Interviewer: The target is large ribosomal subunit protein uL24 from Chloroflexota: MAAKIRRNDTVYVAAGKDRGKRGTVERVIPSKSRVVVQGVNIIKKHQRPQPGVRQGGIIEMPNPLHISNVRLICPHCDKAVRVSFGTLEDGRKVRRCKTCNETID

The starting antibody Fv, numbered sequentially along its heavy (H:) and light (L:) chains, is: VH: EVKLVESGGGLVQPGGSLRLACATSGFTFSDYDMSWVRQPPGKALEWLGFIQSEEYGETTEYSASVKGRFTISRDNSQSSLYLQMNTLRAEDSATYYCARESEKIYGLFLYWGQGTLVTVSA VL: DIVMTQSPSSLAVSAGEKVTMNCKSSQSLKLDGFFLDFLAWYQQKPGQSPKLLIYWASTRDSGVPDRFTGSGSGTDFALTISSVQAEDLAVYYCKQSVSYPTFGGGTKLEIK

The two are predicted to dock like this:
Amino acid sequence: MAAKIRRNDTVYVAAGKDRGKRGTVERVIPSKSRVVVQGVNIIKKHQRPQPGVRQGGIIEMPNPLHISNVRLICPHCDKAVRVSFGTLEDGRKVRRCKTCNETID
Amino acid sequence: EVKLVESGGGLVQPGGSLRLACATSGFTFSDYDMSWVRQPPGKALEWLGFIQSEEYGETTEYSASVKGRFTISRDNSQSSLYLQMNTLRAEDSATYYCARESEKIYGLFLYWGQGTLVTVSA
Amino acid sequence: DIVMTQSPSSLAVSAGEKVTMNCKSSQSLKLDGFFLDFLAWYQQKPGQSPKLLIYWASTRDSGVPDRFTGSGSGTDFALTISSVQAEDLAVYYCKQSVSYPTFGGGTKLEIK
């Protein structure tokens, strides 16, 4: 399956509490249709005291977002875009920006 | 510029004591958890313990290998971390590092000092 | 304590080759309610203090080259260097922070 969002892409958050933010994709989880975006969808949980865990500790971690809630930021036109897929002369499959028609990669 | 500088290492006899210091600058020291980590010559890193930030009550926890013998303390007015080492043994010979933990990423040692060498021998 | 086992203990490769080193924990490195693993990789060059490379198993720290890739989940993790450079000569340590931190024994990487 050709991936619309890949690690190291810049994405725009299209829905939810972080709507309007941009961030770099740190990890893609294809089996669950989710991505982890740096600095976005941060959960904070109070870790209960137990052996080896800090007293009163609050742990922060980015929680995965559903891929439908992000859009790729095209590095050429700097806009949230949709992608299409094409093939280069050497046979590599690439993503293309549907707005500016440049190859993304 | 975040800077950590350890001092107080040296040669000591078994059963002796040393006090290590870690002088810090370039950040608000009282806001950060701090750890001590050691490394015997040519061997792996070993975490020794931490002291929490002022906000979390400056509580301490220790690895089993040093609990009861080592004490971590901090002086927030001097931006300094300390390791009091008592009842030293030959296996305590190592380079001792202080490390600043990440504010946002749990359990991560983001900045390290240069280390100070402790040698315990007769 | 959570035991961290690294393999191999040492290896030597030519510049430009791909290397993979492994880290196995005695129990899961996930905390309840969190999706990512509490596993980090540190690089220690000769005569230097350790430097963070990777956290949450696969997230590169700022300034870490793309040739460094962390992978794995749960108890089995790997660090891969896709094209080894001369400056990558170091010992690499994995570390867990689910409980009191423990390091693996290290993997020494040498360049032929």
């Amino acid at each position: 399956m050709a991936a619309k969002i890949r690690r190291n892409d810049t994405v725009y958050v299209a829905a939810g509490k972080d709507r309007g933010k941009r961030g770099t994709v740190e990890r893609v989880i294809p089996s669950k249709s989710r991505v982890v975006v740096q600095g976005v969808n941060i959960i904070k949980k109070h870790q209960r005291p137990q052996p080896g865990v800090r007293q009163g500790g609050i742990i922060e971690m980015p929680n995965p977002l559903h891929i439908s809630n992000v859009r790729l930021i095209c590095p050429h036109c700097d806009k949230a875009v949709r992608v299409s897929f094409g093939t280069l002369e050497d046979g590599r499959k690439v993503r293309r920006c549907k707005t500016c028609n440049e190859t993304i990669d | 510029e975040v800077k950590l500088v350890e001092s107080g290492g040296g040669l000591v006899q078994p059963g002796g004591s040393l006090r290590l210091a870690c002088a810090t600058s370039g950040f608000t020291f009282s806001d950060y958890d701090m750890s001590w980590v050691r490394q015997p010559p040519g061997k792996a890193l070993e975490w020794l313990g931490f002291i929490q930030s002022e906000e979390y009550g400056e509580t301490t926890e220790y690895s089993a290998s040093v609990k009861g013998r080592f004490t971590i303390s901090r002086d927030n007015s001097q931006s300094s971390l300390y390791l009091q080492m008592n009842t030293l043994r030959a296996e305590d010979s190592a380079t001792y590092y202080c490390a600043r933990e990440s504010e946002k990423i749990y359990g991560l040692f983001l900045y390290w000092g240069q280390g100070t060498l402790v040698t315990v021998s007769a | 304590d959570i035991v961290m086992t690294q393999s191999p203990s040492s290896l030597a490769v030519s510049a430009g080759e791909k290397v993979t080193m492994n880290c196995k924990s005695s129990q899961s490195l996930k905390l309840d309610g969190f999706f990512l693993d509490f596993l980090a990789w540190y690089q220690q060059k000769p005569g230097q203090s350790p430097k963070l490379l990777i956290y949450w198993a696969s997230t590169r720290d700022s300034g870490v080259p793309d040739r460094f890739t962390g992978s794995g989940s749960g108890t089995d993790f790997a660090l891969t260097i896709s094209s080894v450079q001369a400056e990558d000569l170091a010992v690499y340590y994995c570390k867990q922070s689910v409980s009191y931190p423990t390091f693996g024994g290290g993997t020494k990487l040498e360049i032929k």

Designer: Every structure and binding outcome here is a prediction, with nothing measured.

Interviewer: What happens with H:Tyr106→Ala, L:Gly33→Ser and L:Ser58→Thr?

Designer: H:Tyr106 in CDR-H3 rests on the target's Ile59, L:Gly33 grazes Ile43 and Lys45, and the L:Ser58 backbone hydrogen-bonds to Arg7. The variant ranks far worse, with no reliable pose. Losing the ring against Ile59 may matter, but the changes cannot be separated.

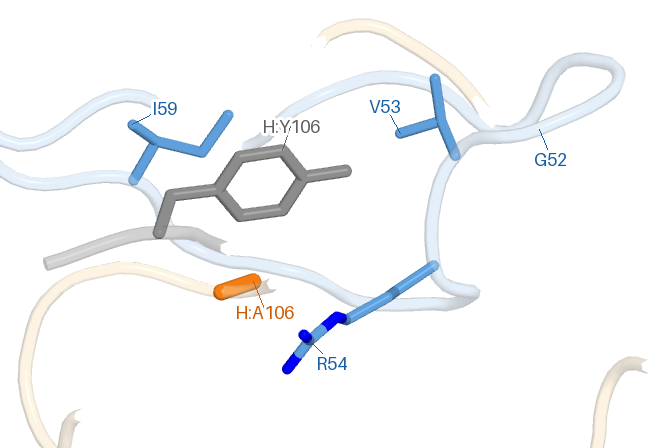
H:Tyr106→Ala overlaid on the earlier pose near Arg54 and Ile59, with the old side chain gray, the new one orange and target residues blue. Each close-up shows one of several predicted models, with close polar atoms joined by dashes; the text counts only contacts that most of the models share.

Interviewer: What about H:Phe50→His, L:Arg60→Gln and L:Val98→His?

Designer: H:Phe50 lies against the target's Arg54, L:Arg60 sits near the like-charged Arg7, and L:Val98 has no steady partner. The predicted effect is strongly negative. No convincing complex emerges, so the cause stays open.

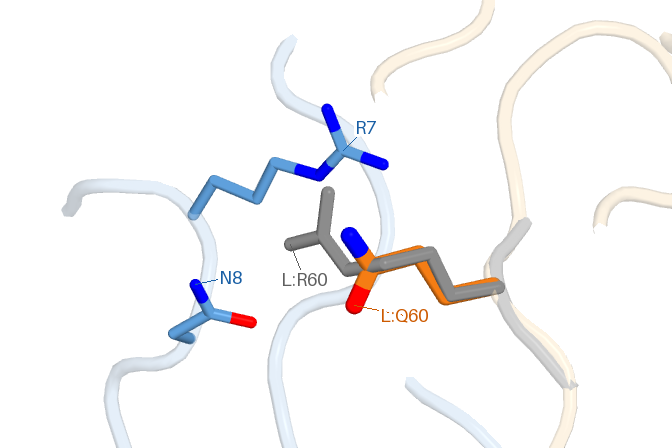
L:Arg60→Gln overlaid on the earlier pose beside Arg7 and Asn8.

Interviewer: Suppose H:Phe50→Tyr comes with H:Glu103→Lys and H:Lys104→Arg.

Designer: H:Phe50 in CDR-H2 touches Arg54; in CDR-H3, H:Glu103 has no regular contact and H:Lys104 brushes Glu60. This ranks better and becomes the running best. The tyrosine meets Gly52 through Arg54 and hydrogen-bonds to the Val53 backbone, while H:Asp33 and H:Gln52 gain bonds to the same loop's backbone. The new lysine and arginine touch the target only lightly. A better-held loop may explain the gain, though no single change can claim it.

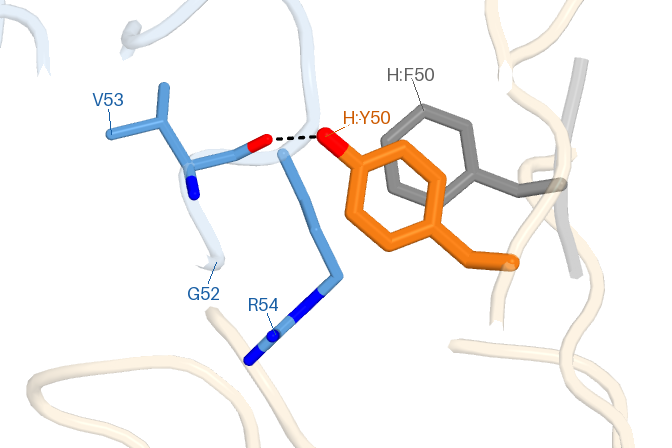
H:Phe50→Tyr beside Gly52, Val53 and Arg54.

Interviewer: From there, how do H:Arg104→Gly, H:Tyr106→Arg and L:Ser97→Phe fare?

Designer: H:Arg104 skims Glu26 and Glu60, H:Tyr106 contacts Ile59 and Arg54, and L:Ser97 grazes Arg54. The ranking hardly moves, so the running best stays. The pose shifts: the glycine pairs backbones with Glu60, and both other new residues bond to Gln55 through their backbones. Those gains may offset losing the Val53 bond and placing arginine near Arg54.

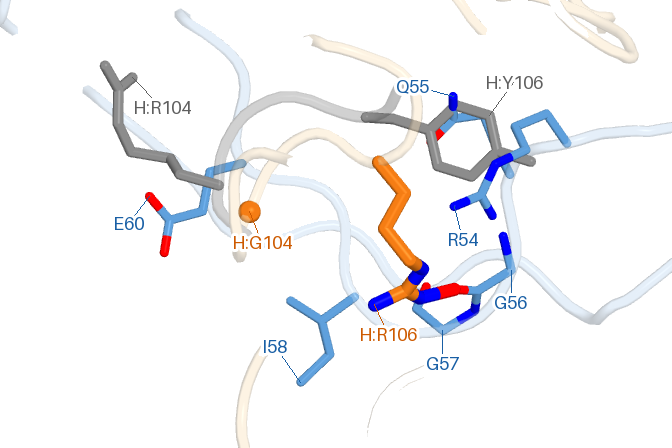
H:Tyr106→Arg and H:Arg104→Gly near Arg54, Gln55 and Glu60, with the old binder overlaid on the new pose.

Interviewer: And H:Ser102→Gln, H:Gly107→Glu and L:Arg60→Gln?

Designer: H:Ser102 lightly touches Gln55, H:Gly107 just reaches Arg54, and L:Arg60 leans on Arg7. These changes are expected to hurt badly, and the pose is uncertain. Enlarging two small CDR-H3 residues could crowd the target loop.

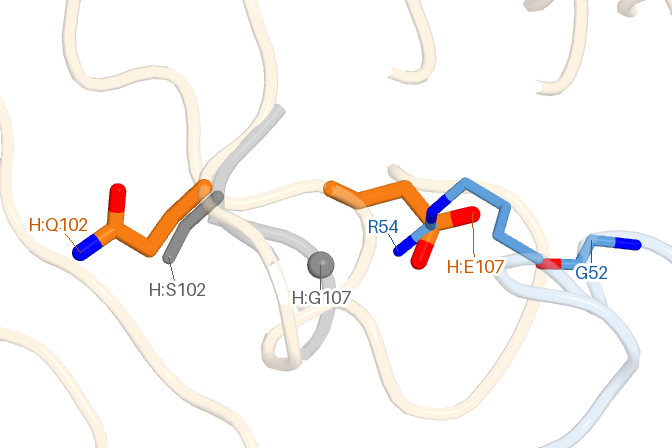
H:Gly107→Glu and H:Ser102→Gln overlaid on the earlier pose near Gly52 and Arg54.

Interviewer: What if L:Arg60→Gln accompanies H:Lys103→Phe and L:Gly33→Leu?

Designer: L:Arg60 meets Arg7, while H:Lys103 brushes Gln55 and L:Gly33 skims Ile43 and Lys45. The variant ranks much worse and lacks a dependable pose. Both replacements of L:Gly33 appear in poor variants, so CDR-L1 may need glycine's flexibility, though neither comes alone.

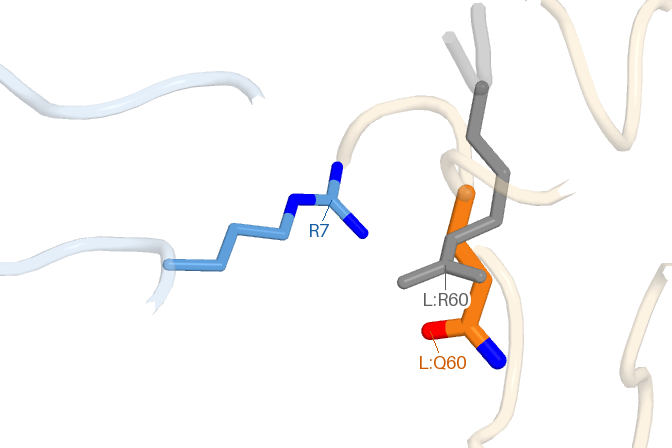
L:Arg60→Gln beside Arg7.

Interviewer: Where do L:Phe34→Ile, L:Phe38→Trp and L:Val98→Asn lead?

Designer: Both CDR-L1 phenylalanines cover Ile59 and Met61, with L:Phe34 also reaching Ile43 and Lys45. L:Val98 grazes Gln50. The predicted effect is sharply negative, leaving no trustworthy pose. Tryptophan may be too bulky for this hydrophobic patch.

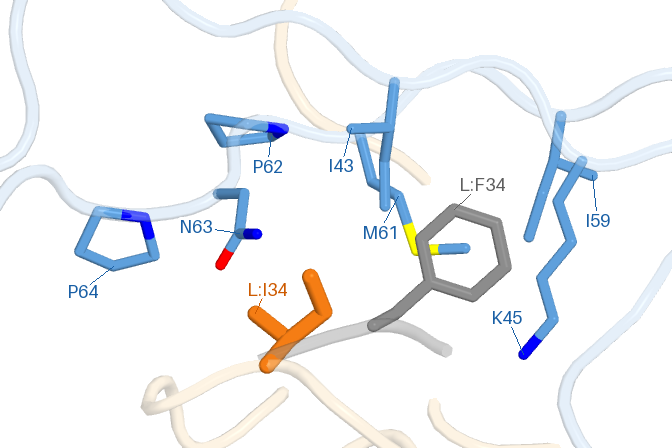
L:Phe34→Ile near Ile43, Lys45, Ile59 and Met61.

Interviewer: How about L:Phe34→Asp with L:Arg60→Gln?

Designer: The ring spans that same patch, and the arginine adjoins Arg7. The predicted effect is about neutral, and neither change is kept. Aspartate retains only Met61, while glutamine still touches Arg7. Relieved repulsion might balance the lost packing. Neither losing this ring nor adding this glutamine seems sufficient to explain the earlier setbacks.

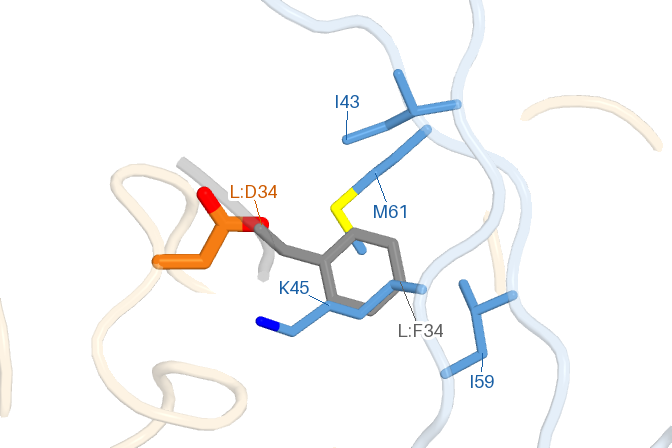
L:Phe34→Asp near Ile43, Lys45, Ile59 and Met61.

Interviewer: What does H:Asp33→Glu do alone?

Designer: This CDR-H1 aspartate hydrogen-bonds to the Gln55 backbone. Replacing it ranks far worse, with no credible pose. The charge is unchanged, so the extra methylene probably misplaces the carboxylate.

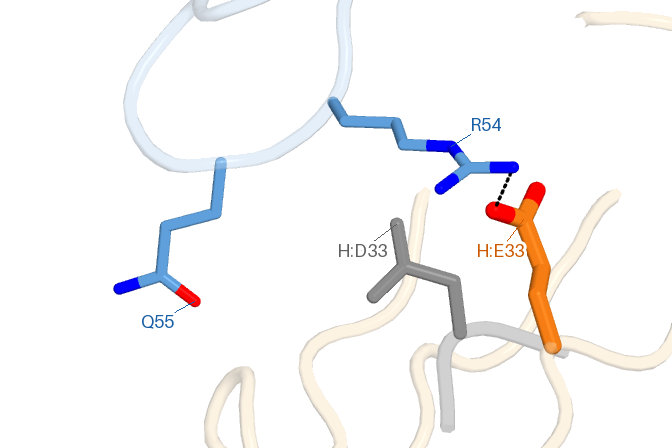
H:Asp33→Glu beside Arg54 and Gln55.

Interviewer: And L:Pro101→Met?

Designer: That CDR-L3 proline sits against Arg54. The variant ranks about level and is set aside. Methionine scarcely reaches Arg54, and the bonds to the Val53 and Gln55 backbones disappear. New salt bridges, H:Asp33 to Arg54 and L:Asp32 to Arg48, may compensate.

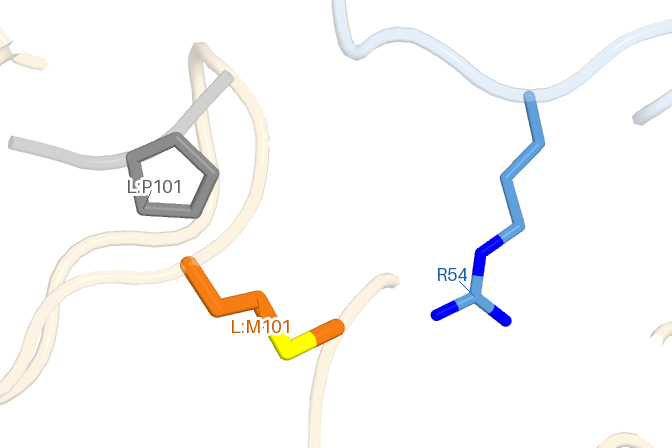
L:Pro101→Met beside Arg54.

Interviewer: What comes of L:Arg60→Leu?

Designer: The CDR-L2 arginine presses against Arg7, positive against positive. This change is expected to help, and it joins the running best. Leucine keeps the contact, although L:Ser58 loses a bond to Arg27. It likely removes repulsion while offering Arg7's aliphatic stem a greasier surface than glutamine does.

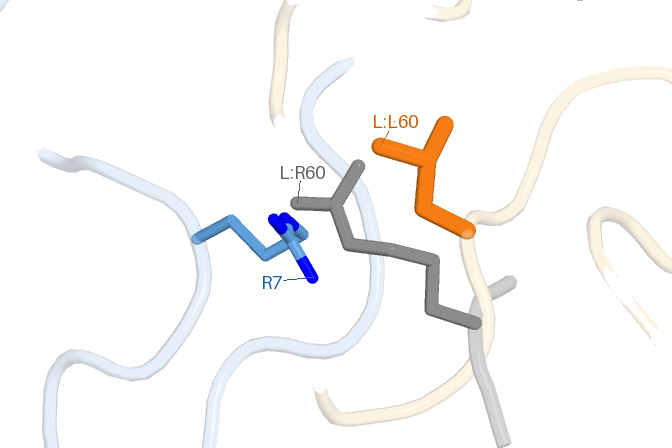
L:Arg60→Leu beside Arg7.

Interviewer: Building on that, what about H:Glu101→Asp?

Designer: The CDR-H3 glutamate forms a salt bridge with Arg54. The predicted effect is heavily negative, and no pose is well supported. The shorter acid probably cannot reach its partner properly.

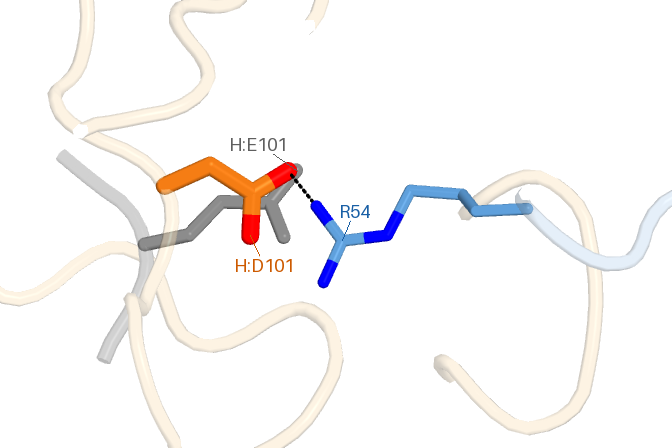
H:Glu101→Asp beside Arg54.

Interviewer: How do H:Thr28→Lys, H:Tyr50→Phe and L:Leu36→Asp compare?

Designer: H:Thr28 has no stable contact, H:Tyr50 touches Arg54 and bonds to the Val53 backbone, and L:Leu36 rests on Met61. Little change is expected, and the running best stands. Lysine finds no partner. Phenylalanine packs without the hydrogen bond, while aspartate keeps Met61 and adds a salt bridge to Arg27, perhaps an even trade.

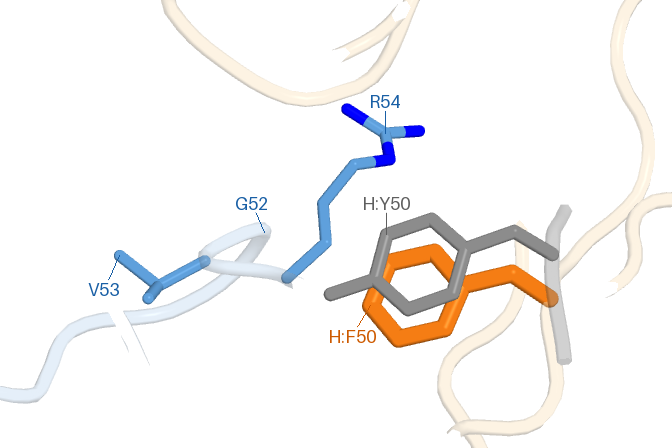
H:Tyr50→Phe beside Gly52, Val53 and Arg54.

Interviewer: What about just H:Ser102→Thr?

Designer: The serine only brushes Gln55. The variant ranks worse. Threonine has no steady contact, and both H:Arg104 and L:Tyr55 lose interactions they make with Glu26 in the running best. Its branching may reshape CDR-H3.

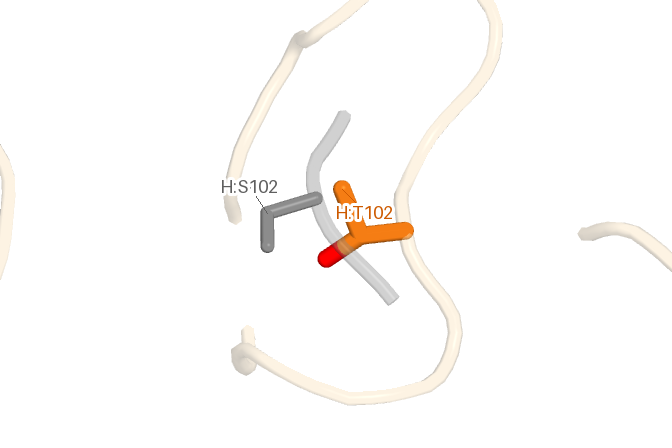
H:Ser102→Thr, with no target residue close enough to draw.

Interviewer: Take L:Phe35→Val and L:Leu36→Met.

Designer: In CDR-L1, L:Phe35 contacts Ile29, Lys32 and Pro64, and L:Leu36 contacts Met61. Together the changes have a positive predicted effect and are carried forward. Valine meets Asn63 instead, and methionine reaches both Val36 and Met61. A smaller neighbor and a flexible side chain may fit these strands better, but their contributions are not separable.

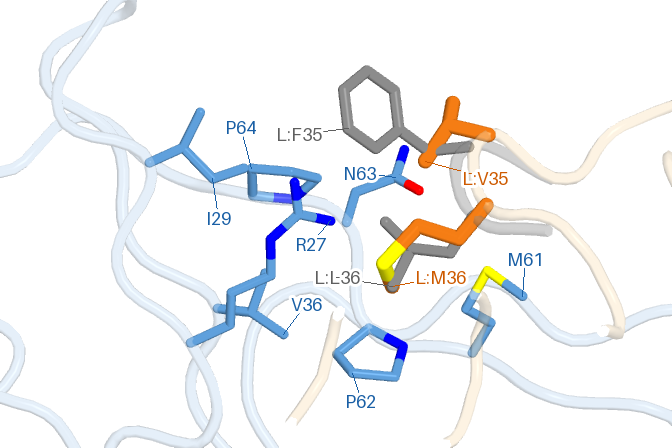
L:Phe35→Val and L:Leu36→Met near Ile29, Val36, Met61, Asn63 and Pro64.

Interviewer: What follows from H:Asp33→Glu with H:Arg104→Tyr?

Designer: H:Asp33 bonds to the Gln55 backbone, while H:Arg104 pairs with Glu26 and touches Gln38. The pair is expected to hurt greatly, yielding no reliable complex. The glutamate does that alone, so this says little about tyrosine.

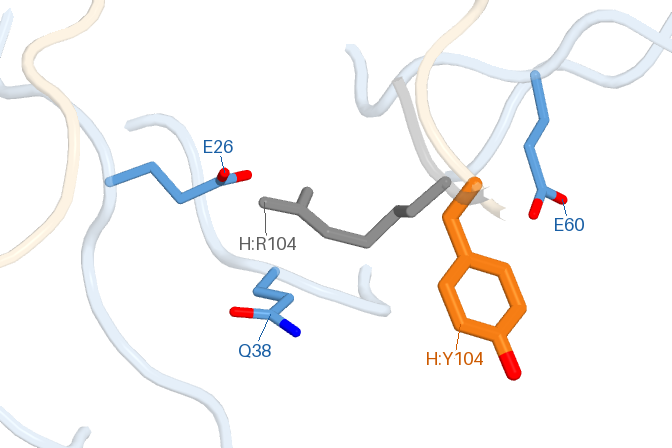
H:Arg104→Tyr overlaid on the earlier pose near Glu26, Gln38 and Glu60.

Interviewer: And L:Tyr55→Pro with L:Ser58→Gly?

Designer: The framework residue L:Tyr55 hydrogen-bonds to Glu26, and L:Ser58 lies against Arg27. This ranks far worse, without a settled pose. Proline cannot make that bond, and either change could distort CDR-L2.

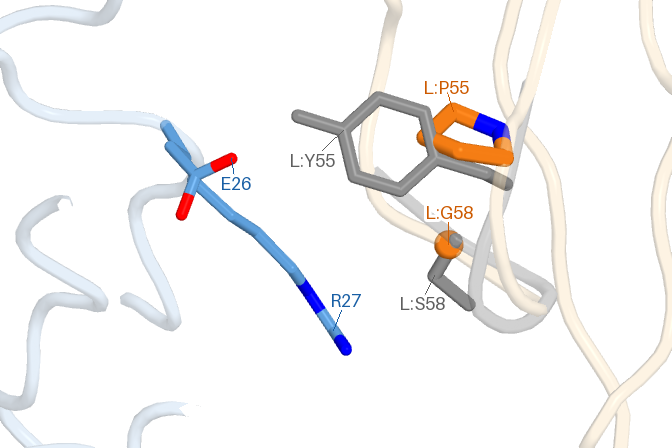
L:Tyr55→Pro and L:Ser58→Gly overlaid on the earlier pose near Glu26 and Arg27.

Interviewer: What about L:Phe38→Leu, L:Leu60→Pro and L:Tyr100→Phe?

Designer: L:Phe38 covers Ile59 and Met61, L:Leu60 meets Arg7, and L:Tyr100 lies on Pro51 and Gly52. The predicted effect is strongly negative. The new phenylalanine keeps its contacts, but leucine and proline lose theirs, making them the likelier causes.

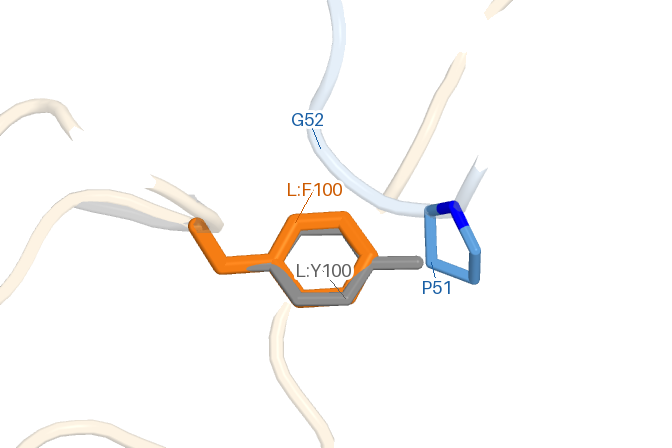
L:Tyr100→Phe beside Pro51 and Gly52, with the old binder overlaid on the new pose.

Interviewer: Which design is best overall?

Designer: The one carrying H:Phe50→Tyr, H:Glu103→Lys, H:Lys104→Arg, L:Phe35→Val, L:Leu36→Met and L:Arg60→Leu. It ranks far better than the start, with moderate confidence in its predicted interface: VH: EVKLVESGGGLVQPGGSLRLACATSGFTFSDYDMSWVRQPPGKALEWLGYIQSEEYGETTEYSASVKGRFTISRDNSQSSLYLQMNTLRAEDSATYYCARESKRIYGLFLYWGQGTLVTVSA VL: DIVMTQSPSSLAVSAGEKVTMNCKSSQSLKLDGFVMDFLAWYQQKPGQSPKLLIYWASTLDSGVPDRFTGSGSGTDFALTISSVQAEDLAVYYCKQSVSYPTFGGGTKLEIK

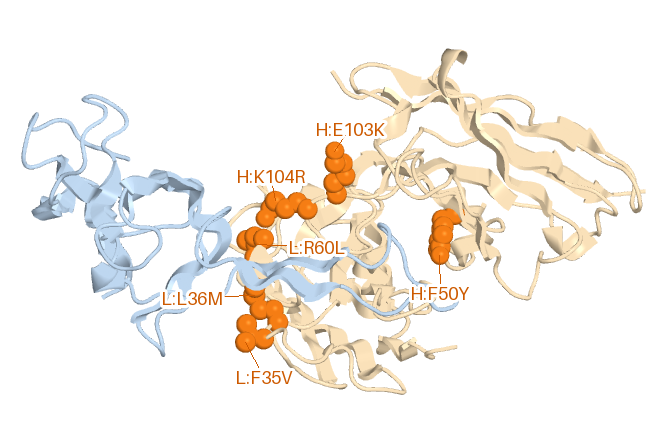
The final complex, with the target pale blue, the binder pale orange and changed side chains as orange spheres.

Interviewer: What does this target want from a binder?

Designer: Around the loop containing Arg54, the predictions favor acids of precise length: H:Glu101 for the salt bridge and H:Asp33 for the Gln55 backbone. H:Tyr50 and H:Tyr106 add packing and hydrogen bonds, though both are replaced in variants that rank level.

The Ile59 and Met61 patch suits hydrophobic CDR-L1 residues, apparently L:Phe38 especially, with L:Phe34 and L:Met36 alongside and a small L:Val35 nearby. Arg7 favors a neutral, hydrophobic neighbor such as L:Leu60, while Glu26 takes polar partners, L:Tyr55 and H:Arg104.

The predictions argue against resizing either acid, placing positive charge beside Arg7, or enlarging H:Ser102. With weaker support, from combined changes only, they also discourage replacing L:Gly33, H:Gly107 or L:Phe38, and putting proline in or beside CDR-L2.